Mutating a nanobody against small ribosomal subunit protein uS9

The target is small ribosomal subunit protein uS9 from the Parcubacteria group: MQQKSKEETYYKGLGRRKEATARVRLFEDDGSSHTFIINDEHTLEEYFPTEFFQTVAREALELEDLPLETNFTVSVHLSGSGFAGQAEAMRLGIARALVEFDKEYRKPLKQVGYLRRDPRAKERKKPGKKKARKSSQWSKR

The starting nanobody, numbered sequentially along its chain, is: EVQLVESGGGLVQAGESLRLSCAASGSITVIKPAGWYRQPPGKQREGVAAIIGSGATKYAESVKGRFAISKANAKNTVYLQMNSLRPEDTAVYYCKVFHDLHAYWGQGTQVTVSS

Folding the sequences together gives this model.
């Protein structure tokens, strides 16, 4: 029996950093961790060449002071040049989408600087901090 | 308009296999990100398996090693091969496809596994 397909609700955020743009959509997901789909083609680890950029890209979802009670499928369409700019644009886009999901996230995200547009926000926070929960469950084959 | 047609469900005994199909049509001409979800009786819908354009796959812990997701681009169809079925796999199974930054759900197909 066929009928029209239903469109899933999502929360969106746009992040820009210099020439890079990240169009983020968060779809609530009952999985054991967040899932990342980059440009429909790649996992987070396939797309970004270093763990540093991967960490920057997902930082907004990993606030220790305000843990999320749900996981998301995070669809991101990245454009523009530079992995560093793309990772920061993605972080901003995710942060904005989280505020759309629940306004209570605005203050913690602002306090750590994830809602700030750069021209001066070079973040330094932490490539060497402890790892977040597993960031990906993708297998290569 | 997007149309997704699931098929392949049914009643089987524990230990048997089923293969679900989800054929996309309408404005979807290429399936890239897609997945399967299920809703057991009286429970919330949960993710089962996902596949993206690179071919990378993801599975729920409860189905790893037993289920395999795949797609056939020439047929615009996503599959879920379900082996070693258990009674707890009983659910309505839905495919989900991402297209143009939107996600679309199929209507669901029933899978019932008797012990």
């Amino acid at each position: 029996m066929q009928q029209k397909s239903k469109e899933e609700t999502y929360y969106k955020g746009l992040g820009r950093r210099k020439e890079a743009t990240a169009r983020v959509r968060l779809f609530e997901d009952d999985g054991s961790s967040h899932t990342f789909i980059i440009n429909d083609e790649h996992t987070l680890e396939e797309y970004f060449p270093t763990e540093f950029f991967q960490t920057v890209a997902r930082e907004a979802l990993e606030l220790e002071d305000l843990p999320l009670e749900t996981n998301f499928t995070v669809s991101v369409h990245l454009s523009g040049s530079g992995f560093a700019g793309q990772a920061e644009a993605m972080r901003l886009g995710i942060a904005r989408a989280l505020v759309e999901f629940d306004k209570e996230y605005r203050k913690p995200l602002k306090q750590v600087g994830y809602l700030r547009r750069d021209p001066r926000a070079k973040e330094r926070k932490k490539p060497g901090k402890k790892k977040a929960r597993k960031s990906s469950q993708w297998s290569k084959r | 308009e997007v149309q997704l047609v699931e098929s392949g469900g049914g009643l089987v005994q524990a230990g048997e296999s089923l293969r679900l199909s989800c054929a996309a049509s309408g404005s979807i001409t290429v399936i890239k990100p897609a997945g399967w979800y299920r809703q057991p009786p009286g429970k919330q819908r949960e993710g089962v398996a996902a596949i993206i354009g690179s071919g990378a796959t993801k599975y729920a812990e409860s189905v790893k090693g037993r289920f395999a997701i795949s797609k056939a681009n020439a047929k615009n169809t996503v599959y879920l091969q379900m082996n070693s079925l258990r009674p707890e796999d009983t659910a309505v199974y839905y495919c989900k496809v991402f297209h143009d930054l939107h996600a679309y759900w199929g209507q669901g197909t029933q899978v019932t596994v008797s012990s």

All structures and binding outcomes here come from computer predictions, not measurements.

1. Does His102Gln, in the binder's CDR3, give stronger predicted binding than the starting design? Yes, it does. Histidine hydrogen-bonds to target Glu7 and rests against Glu7 and Tyr10, whereas glutamine only grazes target Glu8, Tyr10 and Arg25. Binder Leu4 also loses its backbone hydrogen bond to target Ser5, so the contacts do not explain the gain. This design becomes the reference, the best so far, on which further mutations are made.

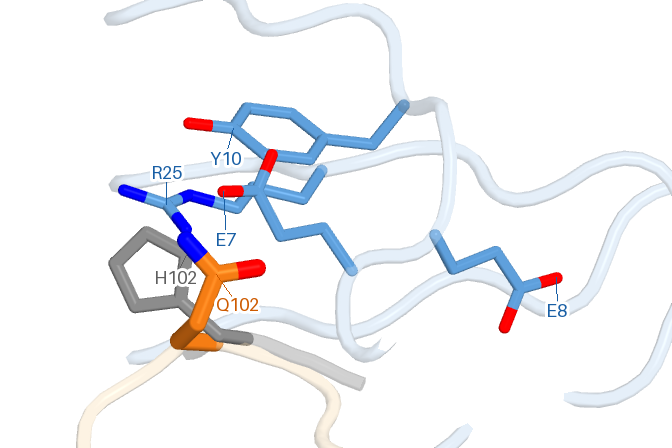
His102Gln near target Glu7, Glu8, Tyr10 and Arg25, with the old side chain gray, the new one orange and target residues blue. Each close-up shows one of several predicted models, with close polar atoms joined by dashes; the description keeps to bonds found in a majority of the models.

2. If only predicted gains in binding count, does Lys96Tyr in CDR3 qualify? It doesn't; predicted binding falls sharply. Lysine forms a salt bridge with target Glu8, and the tyrosine design has no reliable placement on the target. Trading a flexible positive side chain for a neutral ring probably removes an important attraction.

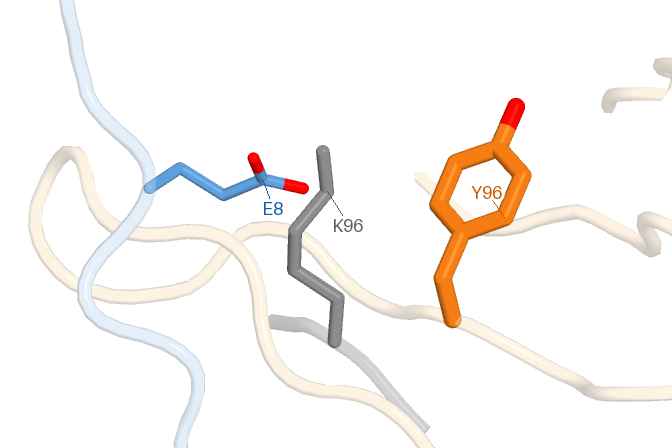
Lys96Tyr beside target Glu8.

3. How does Ala103Glu in CDR3 affect the computed favourability of binding? It drops steeply. Alanine's methyl group lies against target Phe27, while the glutamate design yields no trustworthy complex. A longer, charged side chain may fit poorly against that nonpolar ring.

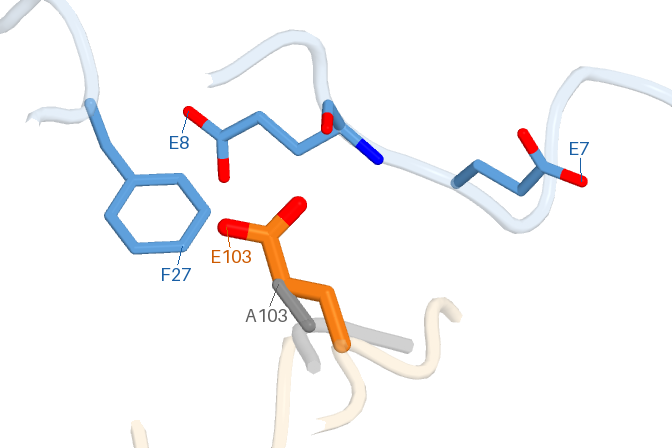
Ala103Glu, overlaid on the reference pose, with target Glu7, Glu8 and Phe27.

4. Does Lys96Asp lead to stronger predicted binding than the reference? No, it is much weaker, and the binder's position becomes uncertain. Aspartate would put a negative charge where lysine pairs with target Glu8. Taken with the tyrosine result, this suggests that the site needs a positive charge.

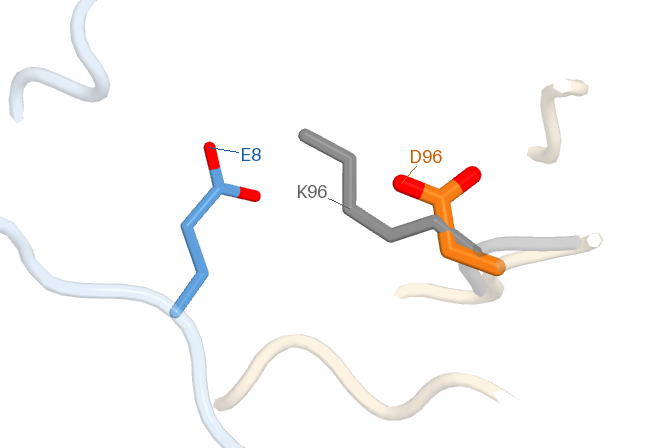
Lys96Asp, overlaid on the reference pose, with target Glu8.

5. Does Phe98Tyr in CDR3 make the cut as a predicted improvement? It doesn't; modelled binding goes down. Phenylalanine sits against target Phe27, and with tyrosine the model cannot settle on an arrangement. The only addition is a hydroxyl group, which may be hard to accommodate at this nonpolar contact.

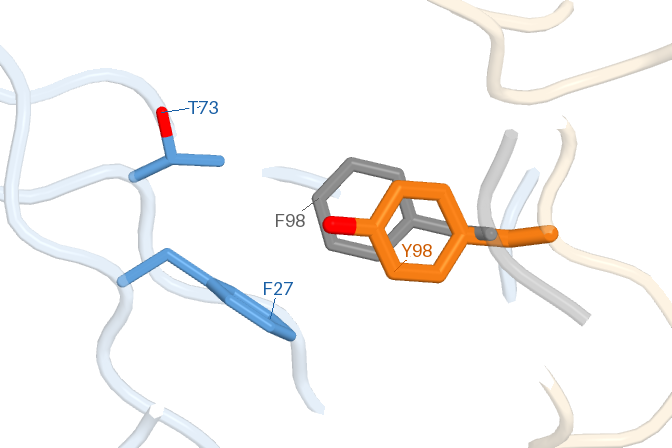
Phe98Tyr near target Phe27 and Thr73.

6. What does Tyr104Met in CDR3 do to the predicted favourability of binding? It lowers it. Tyrosine makes only a glancing contact with target Lys6, yet the methionine design cannot be placed with confidence. So slight a contact does not account for the loss, though the ring might help hold the loop's shape.

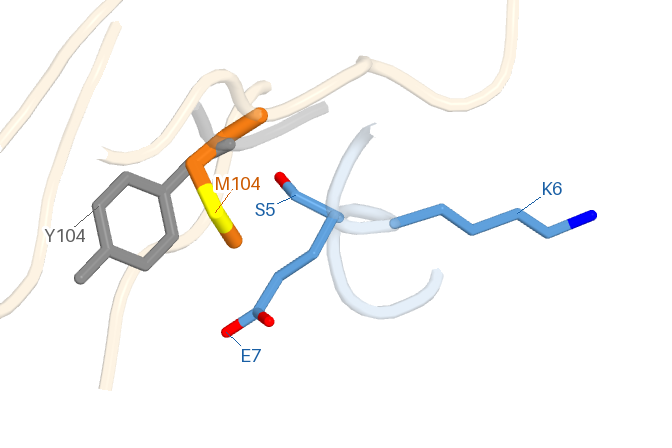
Tyr104Met alongside target Ser5, Lys6 and Glu7.

7. Is Ala103Ser predicted to bind more strongly than the reference? No, far more weakly, with no dependable binding geometry. Serine adds just a hydroxyl to the alanine that meets target Phe27. Since both serine and glutamate fare badly, this spot seems to need a small, nonpolar side chain.

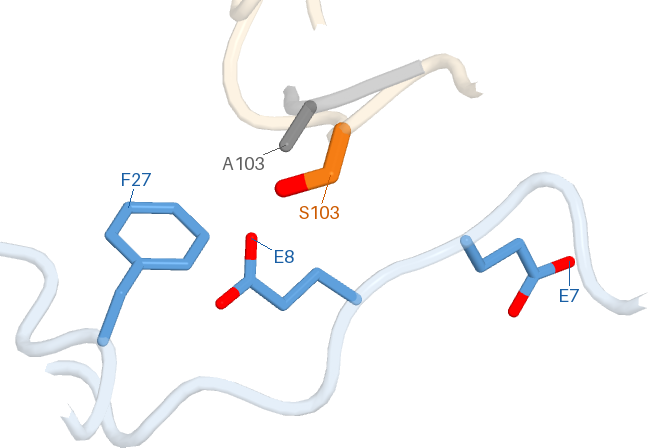
Ala103Ser, overlaid on the reference pose, with target Glu7, Glu8 and Phe27.

8. With a predicted gain as the bar, does Lys32Leu in CDR1 clear it? It doesn't; expected binding drops heavily. Lysine lies along target Asp40 and Glu41 and forms a salt bridge with Glu41. The leucine design has no convincing pose, plausibly because a hydrocarbon side chain cannot pair with these acidic residues.

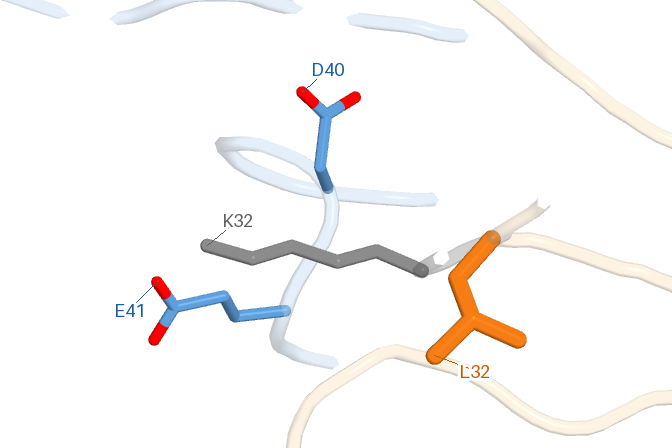
Lys32Leu facing target Asp40 and Glu41.

9. How does the computed favourability of binding respond to Lys32Arg? It goes down a long way. Arginine keeps the positive charge that lysine offers target Glu41, but again no reliable complex emerges. Charge alone therefore seems insufficient, and arginine's broader tip may not fit where lysine's compact amino group does.

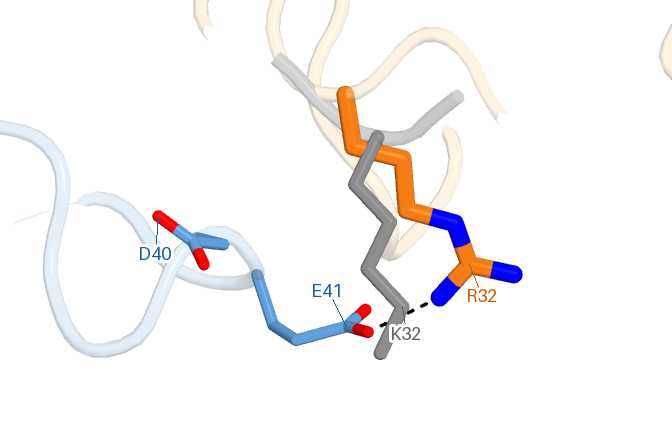
Lys32Arg facing target Asp40 and Glu41.

10. Does Ala56Leu in CDR2 strengthen predicted binding over the reference? No, it weakens it. Alanine only brushes target Thr43 and Glu46, and the leucine design's placement is uncertain. The cause is unclear, but a light contact need not mean there is room for a branched, nonpolar side chain.

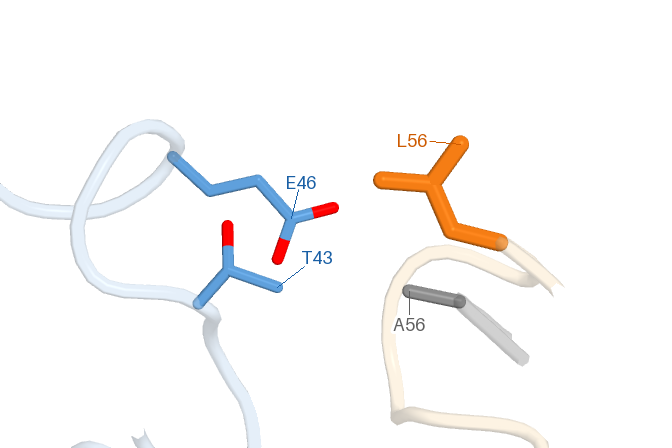
Ala56Leu near target Thr43 and Glu46.

11. Does Ile52Trp in CDR2 qualify as a predicted improvement? It does; modelled binding rises greatly. Isoleucine nestles against target Ile37, Glu41, His42 and Thr43. Tryptophan keeps those contacts, reaches target Thr35 and hydrogen-bonds to the backbone of target Phe36. Its broad ring probably covers this surface better, and its NH is a donor that isoleucine's side chain lacks. Elsewhere, binder Leu4 meets target Ser5, binder Phe98 meets target Ile37, and binder Ser54 gains a backbone hydrogen bond to target Glu41. The new reference carries Trp52 and Gln102.

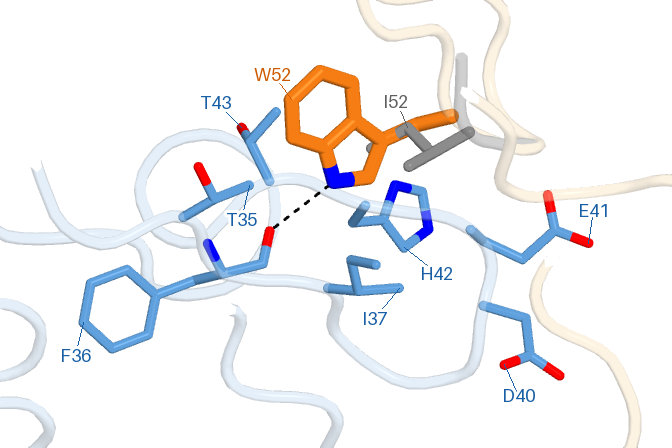
Ile52Trp among target Thr35, Phe36, Ile37, Asp40, Glu41, His42 and Thr43.

12. How is the predicted favourability of binding affected by Lys32Tyr? It falls markedly. The lysine's salt bridge to target Glu41 disappears, and tyrosine hardly reaches target Asp40. CDR2 loosens too: binder Trp52 loses contact with target Ile37, and binder Gly53 and Ser54 each lose a backbone hydrogen bond, to target Asp40 and Glu41 respectively. With leucine and arginine also faring poorly, lysine's combination of charge and shape appears to matter.

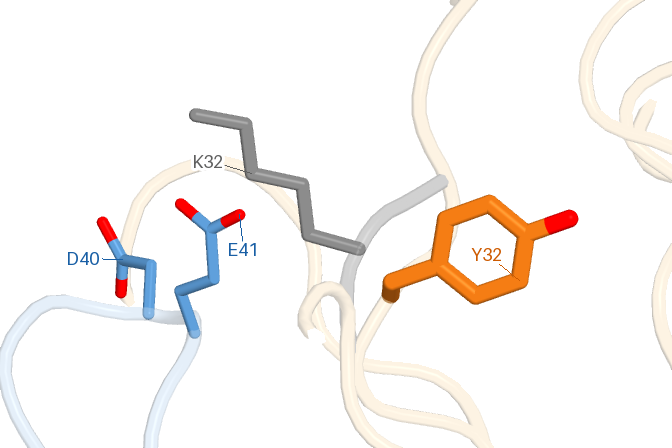
Lys32Tyr facing target Asp40 and Glu41.

13. Does Lys96Arg bring stronger predicted binding than the reference? Yes, it does. Arginine keeps lysine's salt bridge with target Glu8, adds another with target Asp29, and hydrogen-bonds to target Thr73 and the backbone of target Glu28. Unlike tyrosine or aspartate, it preserves the positive charge, and its several donors likely suit this cluster of acceptors. In the binder's framework, Tyr37 gains a hydrogen bond to target Asp29, and Arg45 comes against target Asp30. Arg96 joins Trp52 and Gln102 in the reference.

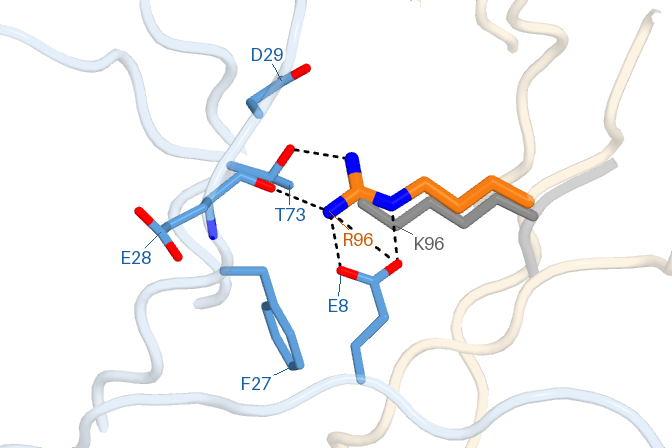
Lys96Arg with target Glu8, Phe27, Glu28, Asp29 and Thr73.

14. If a design must improve predicted binding to be kept, does Ser54Arg in CDR2 pass? It doesn't; computed binding declines. Serine makes several hydrogen bonds with target Glu41 and one with target Glu46. Arginine retains a backbone-to-backbone bond with Glu41 and leans on target Glu41 and His42, but loses the other bonds and forms no salt bridge. Even among acidic residues, a short hydroxyl side chain seems to serve better here than a long positive one.

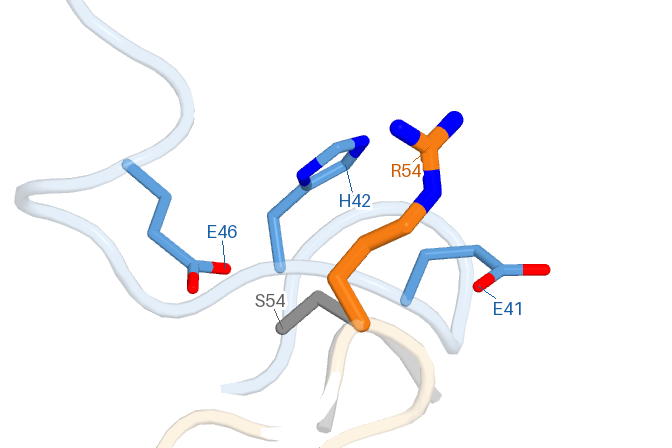
Ser54Arg near target Glu41, His42 and Glu46.

15. What happens to the modelled favourability of binding with Leu101Met in CDR3? It goes up. Both residues make a backbone hydrogen bond to target Arg25 and lie against target Arg25 and His77. Methionine also reaches target Ser75 and Val76, probably because its longer, unbranched chain can follow the surface of the strand. The mutation is kept.

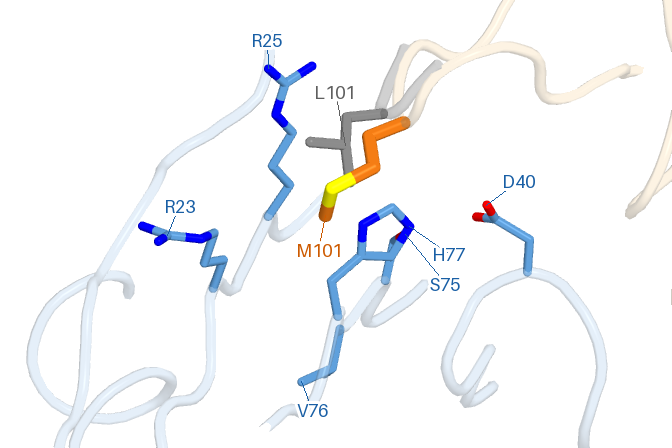
Leu101Met with target Arg23, Arg25, Asp40, Ser75, Val76 and His77.

The best design overall combines Ile52Trp, Lys96Arg, Leu101Met and His102Gln. It has a confidently modelled interface and is predicted to bind far better than the start.

Its sequence is: EVQLVESGGGLVQAGESLRLSCAASGSITVIKPAGWYRQPPGKQREGVAAIWGSGATKYAESVKGRFAISKANAKNTVYLQMNSLRPEDTAVYYCRVFHDMQAYWGQGTQVTVSS

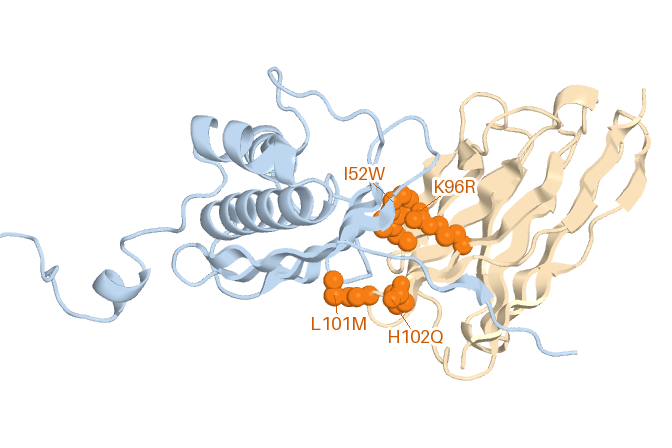
The final complex, with the target pale blue, the binder pale orange and the mutated side chains as orange spheres.

What does this target want from a binder? Around target Thr35 to Thr43, the predictions favor a large aromatic with a hydrogen-bond donor at binder position 52. They also favor lysine at binder position 32 to pair with target Glu41, serine at 54 to bond with target Glu41 and Glu46, and alanine over leucine at 56.

At target Glu8 and Asp29, they favor a positive side chain at binder position 96, with arginine ahead of lysine. Target Phe27 prefers nonpolar partners, namely binder Phe98 and the small Ala103, and the surface by target Arg25 and Ser75 to His77 suits a flexible methionine at binder position 101. Binder Gln102 and Tyr104 are also favored, for less clear reasons, though both contact target Glu7 in the final model.

The predictions argue against removing the positive charge at binder position 96, adding polar groups at 98 or 103, and enlarging 54 or 56. They also warn against treating lysine and arginine as interchangeable, since the same swap helps at position 96 and costs heavily at 32.